# Shaping a minibinder against a bacterial single-stranded DNA-binding protein

The target is a bacterial single-stranded DNA-binding protein, which protects exposed DNA during replication and repair.

Target sequence: MPGLNRVQLIGYLGKDPETRYTPSGKKVCTFRMGVTRRWRDQDNTPHEATDWINIEAWGRLGEICQQYLSKGRLVYVEGRLQIDRVGEEDDTRYYAKVVASQMQMLDRKPEEPEPEEEAPVEAAA

The binder has 63 residues, with three strands and a helix.

Starting sequence: GEITVRKRREEDDDGDVVYIVTADYDGDRFTRYFDDDDADDSIDYALSSLLRIVEYYLKHFRQ

Computed backbone of the complex, before any changes:
């Protein structure tokens, strides 16, 4: 049985996405999301910290992220955690990223594409 | 109000696929993009997940 690996994030882009191509011509889009934690200490003093998370989106999803995301957008990303191990035996470093499989823009869209009209599935009230 | 939901599939020239679920709710449009790895989700599940994230956003990021 394979393991479960799923990460859900809501946060803001720190800068515009960047796109590169692999030798086989596959497009990959990368960006960083800032995810803020807030808490109060024992003196009821508020604190916050922002975790910066590397996101990688492939294929058509990556194209959509590149086309429609920009610095400051508020987004939902769901995907899998990937840990890359880099370096030699006594200087090994670990880098985390999330490989996105879903994306949903959450802020009011100024430039979100209109979907092409296809039959509506249903109306519900 | 009413919710209008659409689901469509896009495939580019390289064979890469994305599924797109759009929900129009109370004058706002919400769109979620799914790559092929998550394509098994039914439209009902995709809609409920999309709306749950909208509700979370409204509760925690709006007043």
């Amino acid at each position: 049985m394979p393991g479960l690996n799923r990460v859900q994030l809501i946060g803001y882009l720190g800068k515009d996405p960047e796109t590169r191509y692999t030798p086989s011509g596959k497009k990959v889009c990368t960006f960083r999301m800032g995810v803020t934690r807030r808490w109060r200490d024992q003196d009821n003093t508020p604190h916050e910290a922002t975790d910066w998370i590397n996101i990688e989106a492939w294929g058509r999803l990556g194209e959509i992220c590149q086309q429609y995301l920009s610095k400051g957008r508020l987004v939902y990303v769901e995907g899998r955690l990937q840990i890359d191990r880099v370096g030699e035996e006594d200087d090994t470093r670990y880098y985390a990223k999330v490989v996105a499989s879903q994306m949903q823009m959450l802020d009011r869209k100024p430039e979100e594409p209109e979907p092409e009209e296809e039959a509506p599935v249903e109306a519900a009230a | 109000g009413e919710i209008t939901v659409r689901k469509r599939r896009e495939e580019d020239d390289d064979g890469d696929v994305v599924y797109i679920v759009t929900a129009d709710y109370d004058g706002d449009r919400f769109t979620r993009y799914f790559d092929d790895d998550d394509a098994d989700d039914s439209i009902d599940y995709a809609l409920s997940s999309l709306l749950r994230i909208v509700e979370y956003y409204l509760k925690h990021f709006r007043q």

The site centers on a target strand running from A100 to M105, with which the binder's third strand makes backbone hydrogen bonds. The binder's sheet also meets a target helix bearing R60, L61, E63 and I64, while its helix lies against target I10, L74, Y76 and L106.

All structures and binding outcomes here are computed predictions, not measurements. Each variant is made from the running best, initially the starting design, and compared with it. Residues belong to the binder unless marked as the target's.

## 1. K7M

K7, on the first strand, has no steady contact with the target. Carrying K7M, the binder is predicted to attach about as firmly, and the mutation is not kept. Methionine finds no partner either, which probably explains the tie.

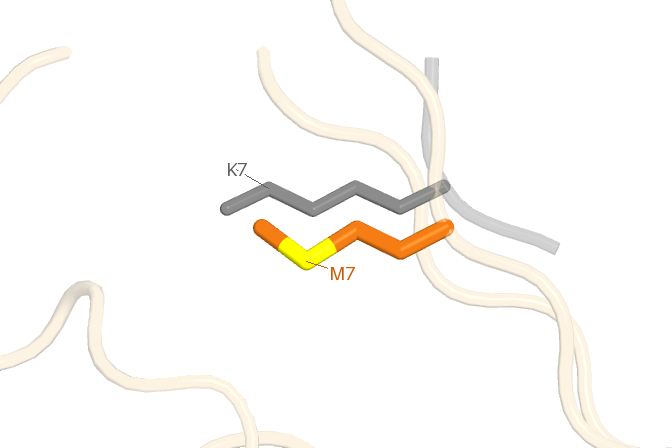
K7M, with no target residue near enough to draw; close-ups show old side chains in gray, new ones in orange and target residues in blue. Here and below, any dashes link polar atoms that lie close in one sampled model; some don't hold up in repeat predictions, and the text doesn't count them.

## 2. D36G and L50R

Loop residue D36 has no steady target contact, while helix residue L50 makes a backbone hydrogen bond to target Q104. The pair is predicted to be detrimental to binding and is dropped. Neither new residue engages the target, the pose shifts, and the helix loses packing against target L106. Either a looser loop or the new charge could be responsible.

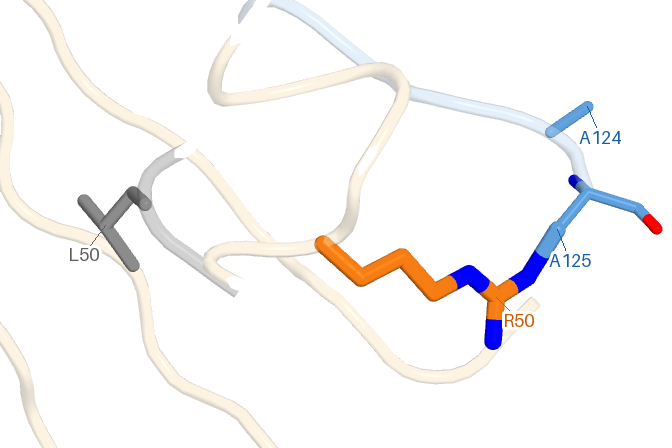
L50R near target A124 and A125, with the old binder laid onto the new pose.

## 3. R32L and Y57M

R32, on the third strand, lies against target Y76 and hydrogen-bonds to target Q102 and Q104. Y57, on the helix, touches target L74 and L106. Predicted binding with R32L and Y57M worsens sharply, and both are discarded. No reliable pose emerges. Leucine cannot supply arginine's side-chain hydrogen bonds, a plausible cause, though Y57M may contribute.

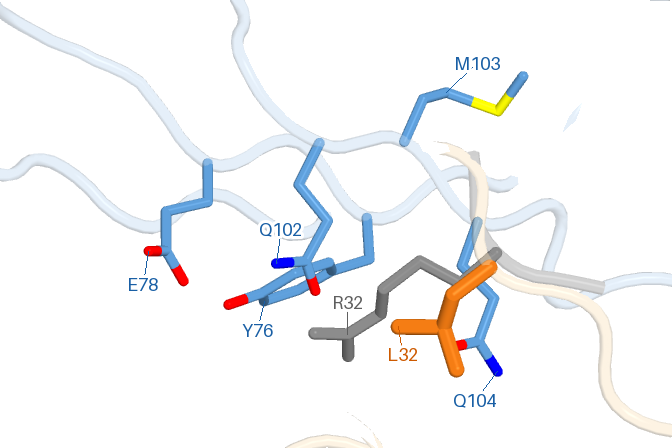
R32L with target Y76, E78 and Q102 to Q104.

## 4. R32Y and F34L

This variant replaces R32, the partner of those two target glutamines, and F34, which rests against target Q102. Predicted affinity falls steeply, so neither mutation stays. The binder cannot be placed with confidence. Disturbing two neighbors of target Q102 may be too much, but their effects cannot be separated.

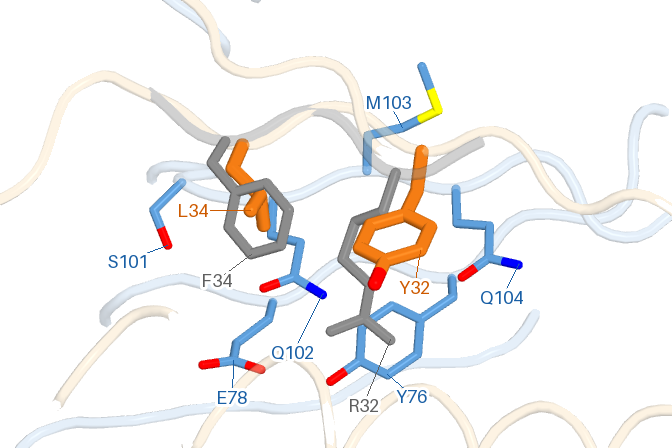
R32Y and F34L with target Y76, E78 and S101 to Q104.

## 5. Y33R

Y33 sits among target I64, M103 and M105, and its backbone pairs with that of target M103. The predicted outcome of Y33R is a large loss, and tyrosine stays. No dependable pose is found, probably because a charged group suits this hydrophobic patch poorly.

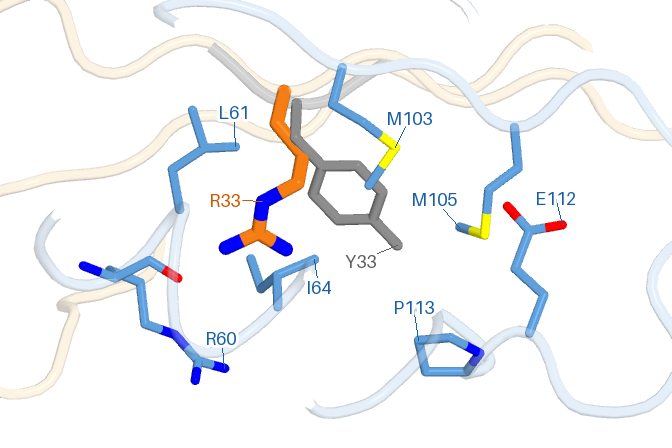
Y33R laid onto the earlier pose, near target I64, M103 and M105.

## 6. R29H

R29 lies on the third strand without a steady target partner. With R29H, the binder is expected to hold on about equally well, leaving the running best unchanged. Histidine also makes no lasting contact, so this position seems to contribute little directly.

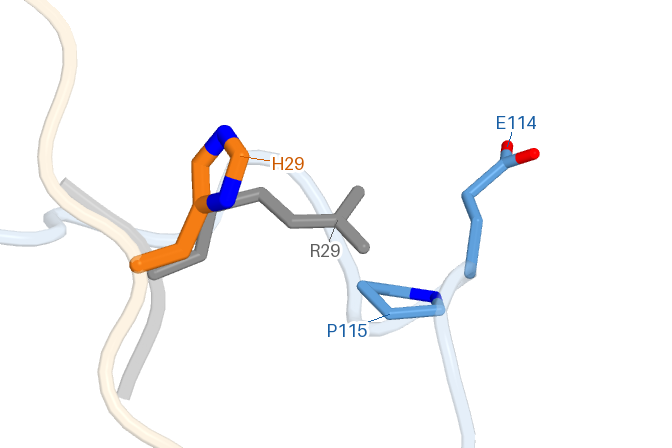
R29H with target E114 and P115.

## 7. R32N and Y57M

R32 bonds to target Q102 and Q104, and Y57 covers target L74 and L106. Together, R32N and Y57M are predicted to harm binding and are not kept. N32 reaches only target Q102, M57 touches only target L106, and F61 leaves target I10. Asparagine seems to preserve part of arginine's polar role without its reach, though neither mutation is isolated.

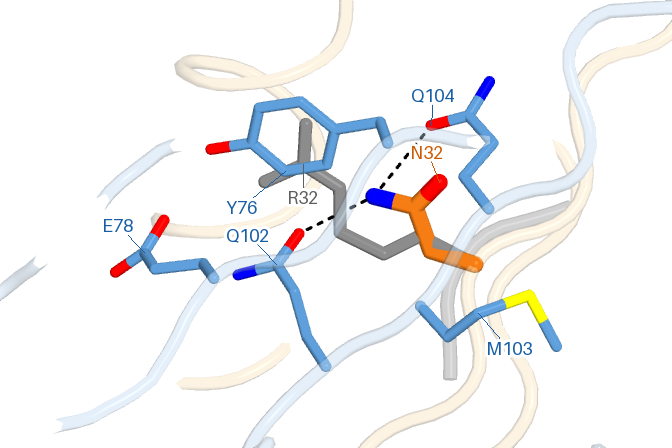
R32N with target Y76, E78 and Q102 to Q104.

## 8. R8N and D28A

R8, on the first strand, only grazes target E114 and E116, and D28, on the third, has no steady contact. Modeled binding with R8N and D28A deteriorates greatly, and both are dropped. No trustworthy pose remains. Weaker attraction to the target's acidic tail is possible, but such faint contacts do not explain so large a loss.

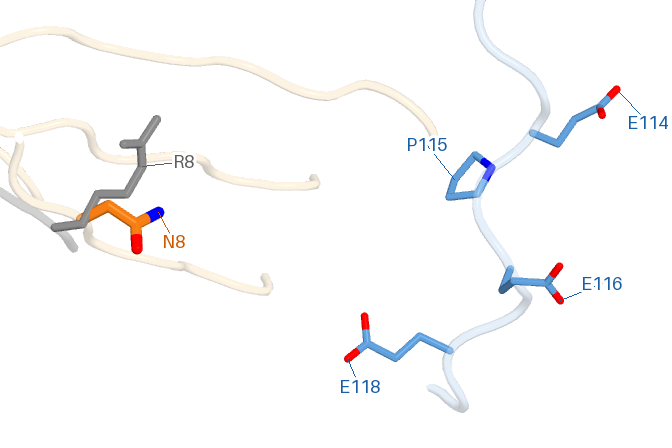
R8N with target E114, P115, E116 and E118.

## 9. Y57A

Y57 lays its ring against target L74 and L106. Predicted affinity stays about level with Y57A, which is not adopted. Alanine still touches target L106, and R6 gains a contact with target P120. The ring appears dispensable in this background.

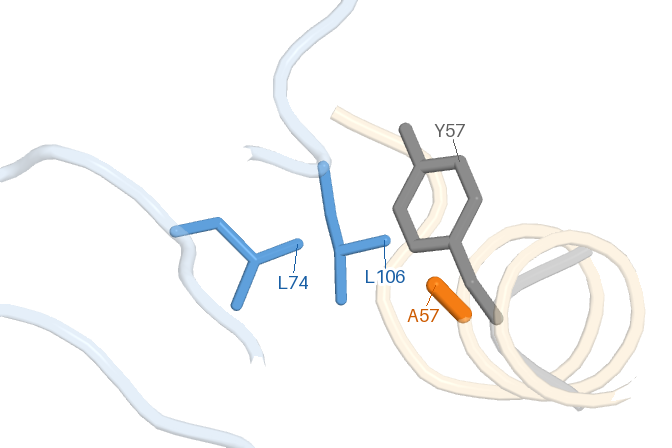
Y57A with target L74 and L106.

## 10. D12K and D35E

D12, on the first strand, sits near the like charge of target E63. Loop residue D35 touches target L61 and pairs its backbone with target S101. The computed result of D12K and D35E is a large loss, so both are set aside. There is no reliable pose to inspect. Lysine should complement the target glutamate, which casts suspicion on the longer E35, but either could be at fault.

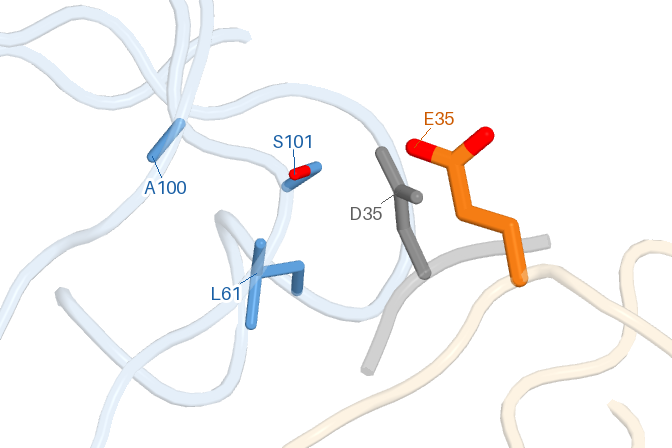
D35E laid onto the earlier pose, with target L61, A100 and S101.

## 11. Y33N and F61H

Y33 occupies the patch formed by target I64, M103 and M105, while F61, near the helix's end, touches target I10. Carrying Y33N and F61H, the binder is predicted to attach far less firmly, and neither is retained. Its placement becomes uncertain, plausibly because both mutations set more polar side chains against hydrophobic surface.

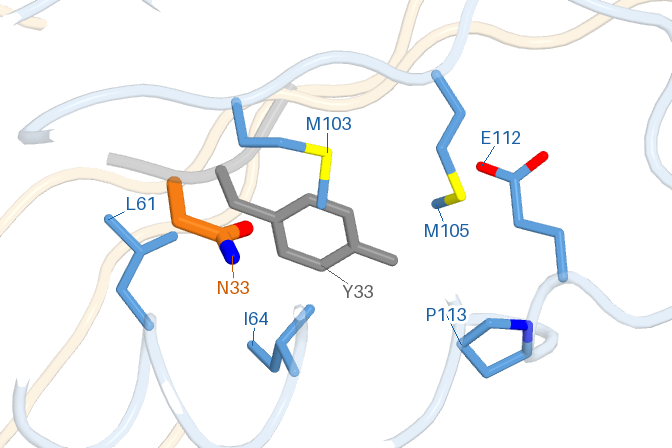
Y33N laid onto the earlier pose, near target I64, M103 and M105.

## 12. D12N and Y33F

D12 faces the negative charge of target E63, and Y33 contacts target I64, M103 and M105. D12N with Y33F is predicted to benefit binding, and this variant becomes the running best. N12 now touches and hydrogen-bonds to target E63, F33 preserves tyrosine's packing and backbone bond, and I53 gains contact with target Q104. Trading repulsion for a hydrogen bond probably helps, as may removing a hydroxyl from hydrophobic surroundings, but the credit belongs to the pair.

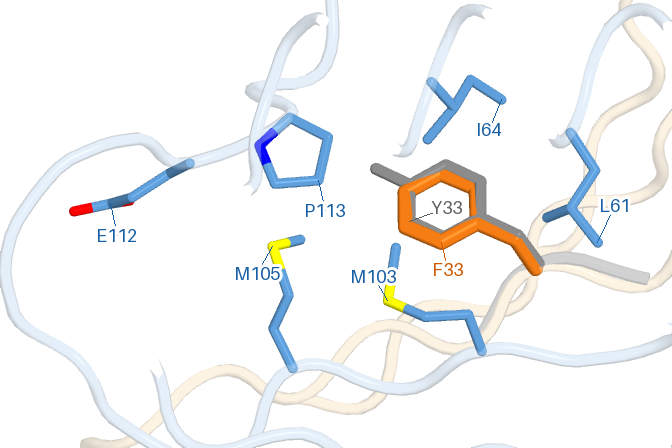
Y33F with target L61, I64, M103, M105, E112 and P113.

## 13. F61N

In the new running best, F61 rests against target I10, Y12 and L74. Predicted binding with F61N worsens, so phenylalanine stays. Asparagine makes no steady contact, and L50 and I53 both lose hold of target Q104. The ring likely helps seat the whole helix.

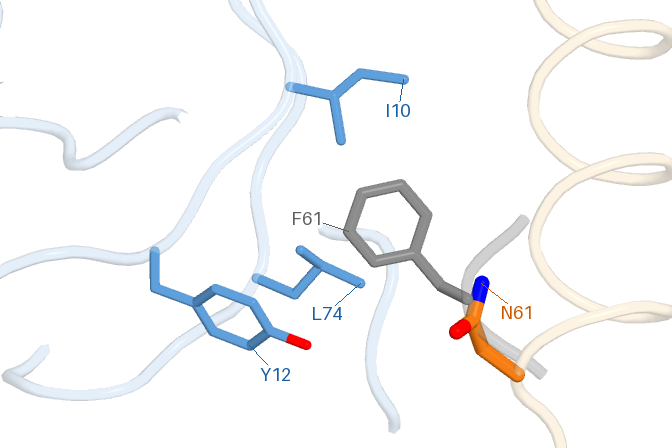
F61N with target I10, Y12 and L74.

## 14. V18A

V18, on the second strand, nestles against target R60 and I64. Computed affinity drops sharply with V18A, which is rejected. Alanine keeps target R60 but loses target I64, the pose shifts, and L50 and I53 part from target Q104. Valine's branches probably fill space that helps position the sheet.

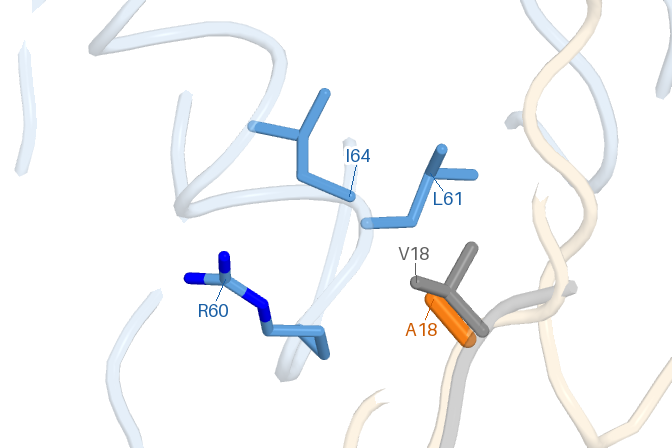
V18A with target R60, L61 and I64.

## 15. Y57F and F61N

Y57 touches target L74 and L106, and F61 touches target I10, Y12 and L74. The predicted outcome of Y57F with F61N is a large loss, and neither carries forward. F57 keeps its packing and adds target I10, but N61 disengages and L50 loses its bond to target Q104. The loss exceeds that of F61N alone, suggesting that Y57F adds a cost.

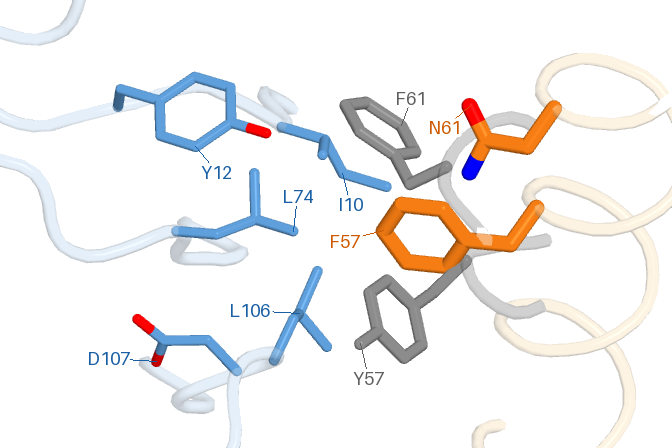
Y57F and F61N with target I10, Y12, L74, L106 and D107.

## 16. Y57F

This mutation removes only the hydroxyl from the ring beside target L74 and L106. With Y57F, the binder is expected to attach much less firmly, so tyrosine remains. The pose shifts, F57 moves to target I10, E10 loses its salt bridge to target R60, and N12 leaves target E63. Since alanine is tolerated in the earlier background, the hydroxyl is not always needed; phenylalanine may instead encourage a poorer placement.

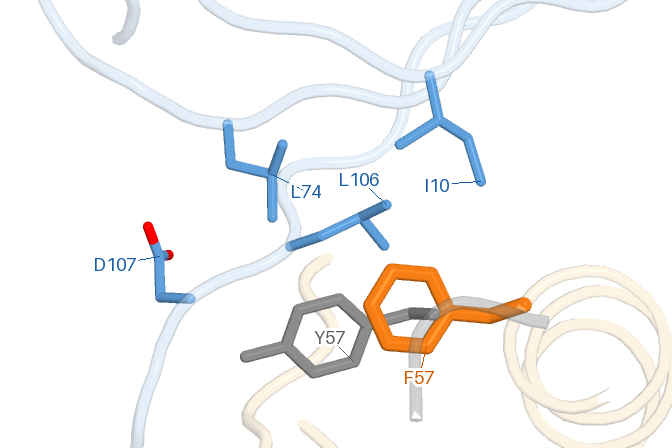
Y57F with target I10, L74, L106 and D107.

## 17. V18A and Y57F

V18 meets target R60 and I64, while Y57 meets target L74 and L106. Combining V18A and Y57F is predicted to be detrimental, and the running best stands. A18 again loses target I64, but F57 retains both of tyrosine's partners. The loss is milder than with either mutation alone, which the contacts do not fully explain.

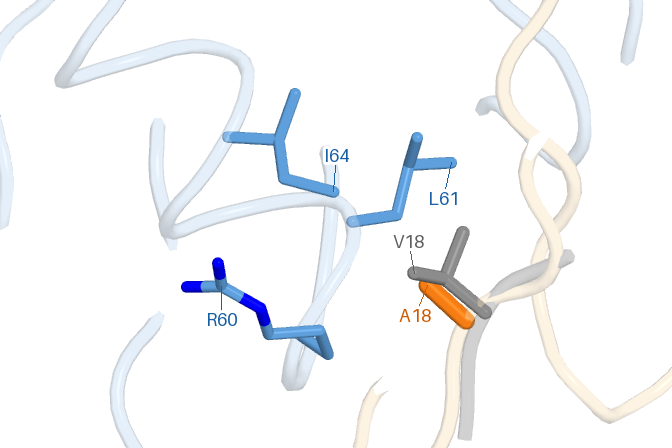
V18A in the double variant, with target R60, L61 and I64.

## 18. H60Y

H60, on the helix, makes no steady target contact. Modeled binding with H60Y worsens greatly, and the mutation is discarded. Tyrosine has no steady partner either, and D35 loses its packing against target L61. That distant change leaves the size of the loss unexplained.

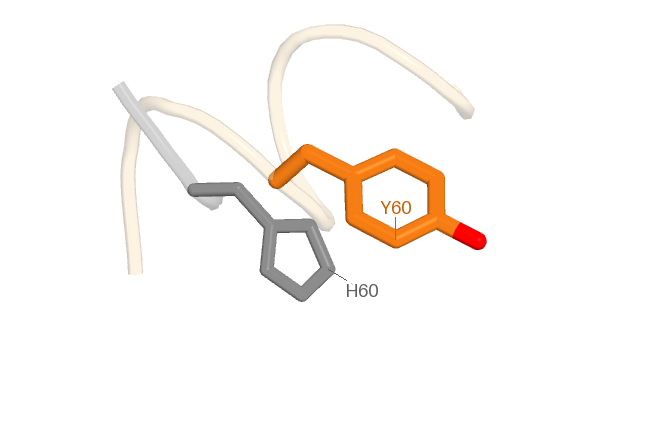
H60Y, with no target residue close enough to draw.

## 19. F30Y

F30, on the third strand, lightly brushes target Q104, M105 and L106. Predicted affinity rises with F30Y, making this variant the running best. Y30 touches the same residues just as lightly, but Y57 gains a hydrogen bond to the backbone of target L106. The benefit may therefore be indirect, through a better-seated helix.

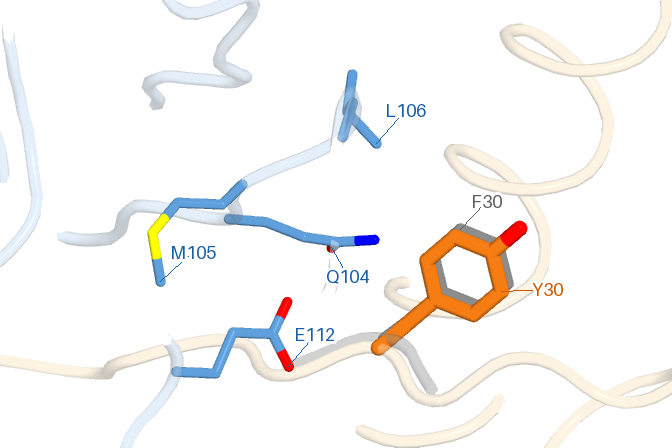
F30Y with target Q104, M105, L106 and E112.

## The final design and what the target wants

The overall best carries D12N, F30Y and Y33F. It is predicted to bind far better than the starting design, with a confidently modeled interface.

Final sequence: GEITVRKRREENDDGDVVYIVTADYDGDRYTRFFDDDDADDSIDYALSSLLRIVEYYLKHFRQ

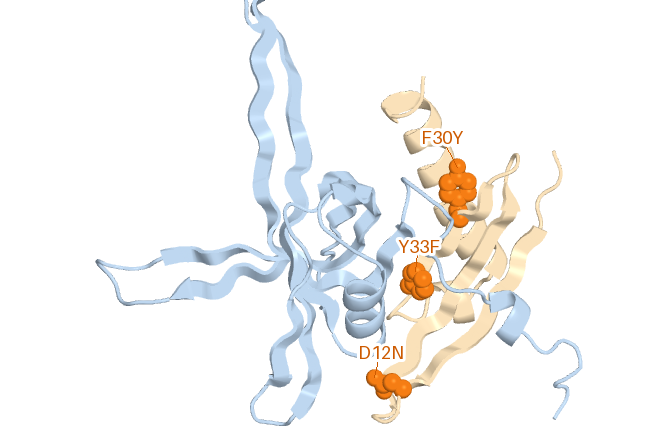
The final complex, with the target pale blue, the binder pale orange and side chains that differ from the start as orange spheres.

The predictions favor a third strand that pairs with target M103 and S101 through the backbones of F33 and D35. Along it, they favor a hydrophobic aromatic ring at 33, tyrosine at 30 and, judging from combined mutations, a long hydrogen-bonding arginine at 32 for target Q102 and Q104.

Against the target helix, the favored design has valine at 18 to reach target I64, glutamate at 10 opposite target R60, and neutral asparagine at 12 beside target E63. Its own helix covers hydrophobic surface with I53, Y56, Y57 and F61.

The predictions argue against charged or small polar residues at 33, alanine at 18, asparagine at 61, phenylalanine at 57 and tyrosine at 60. They also favor leaving R8, D28, F34, D35, D36 and L50 alone, although that evidence comes only from paired mutations.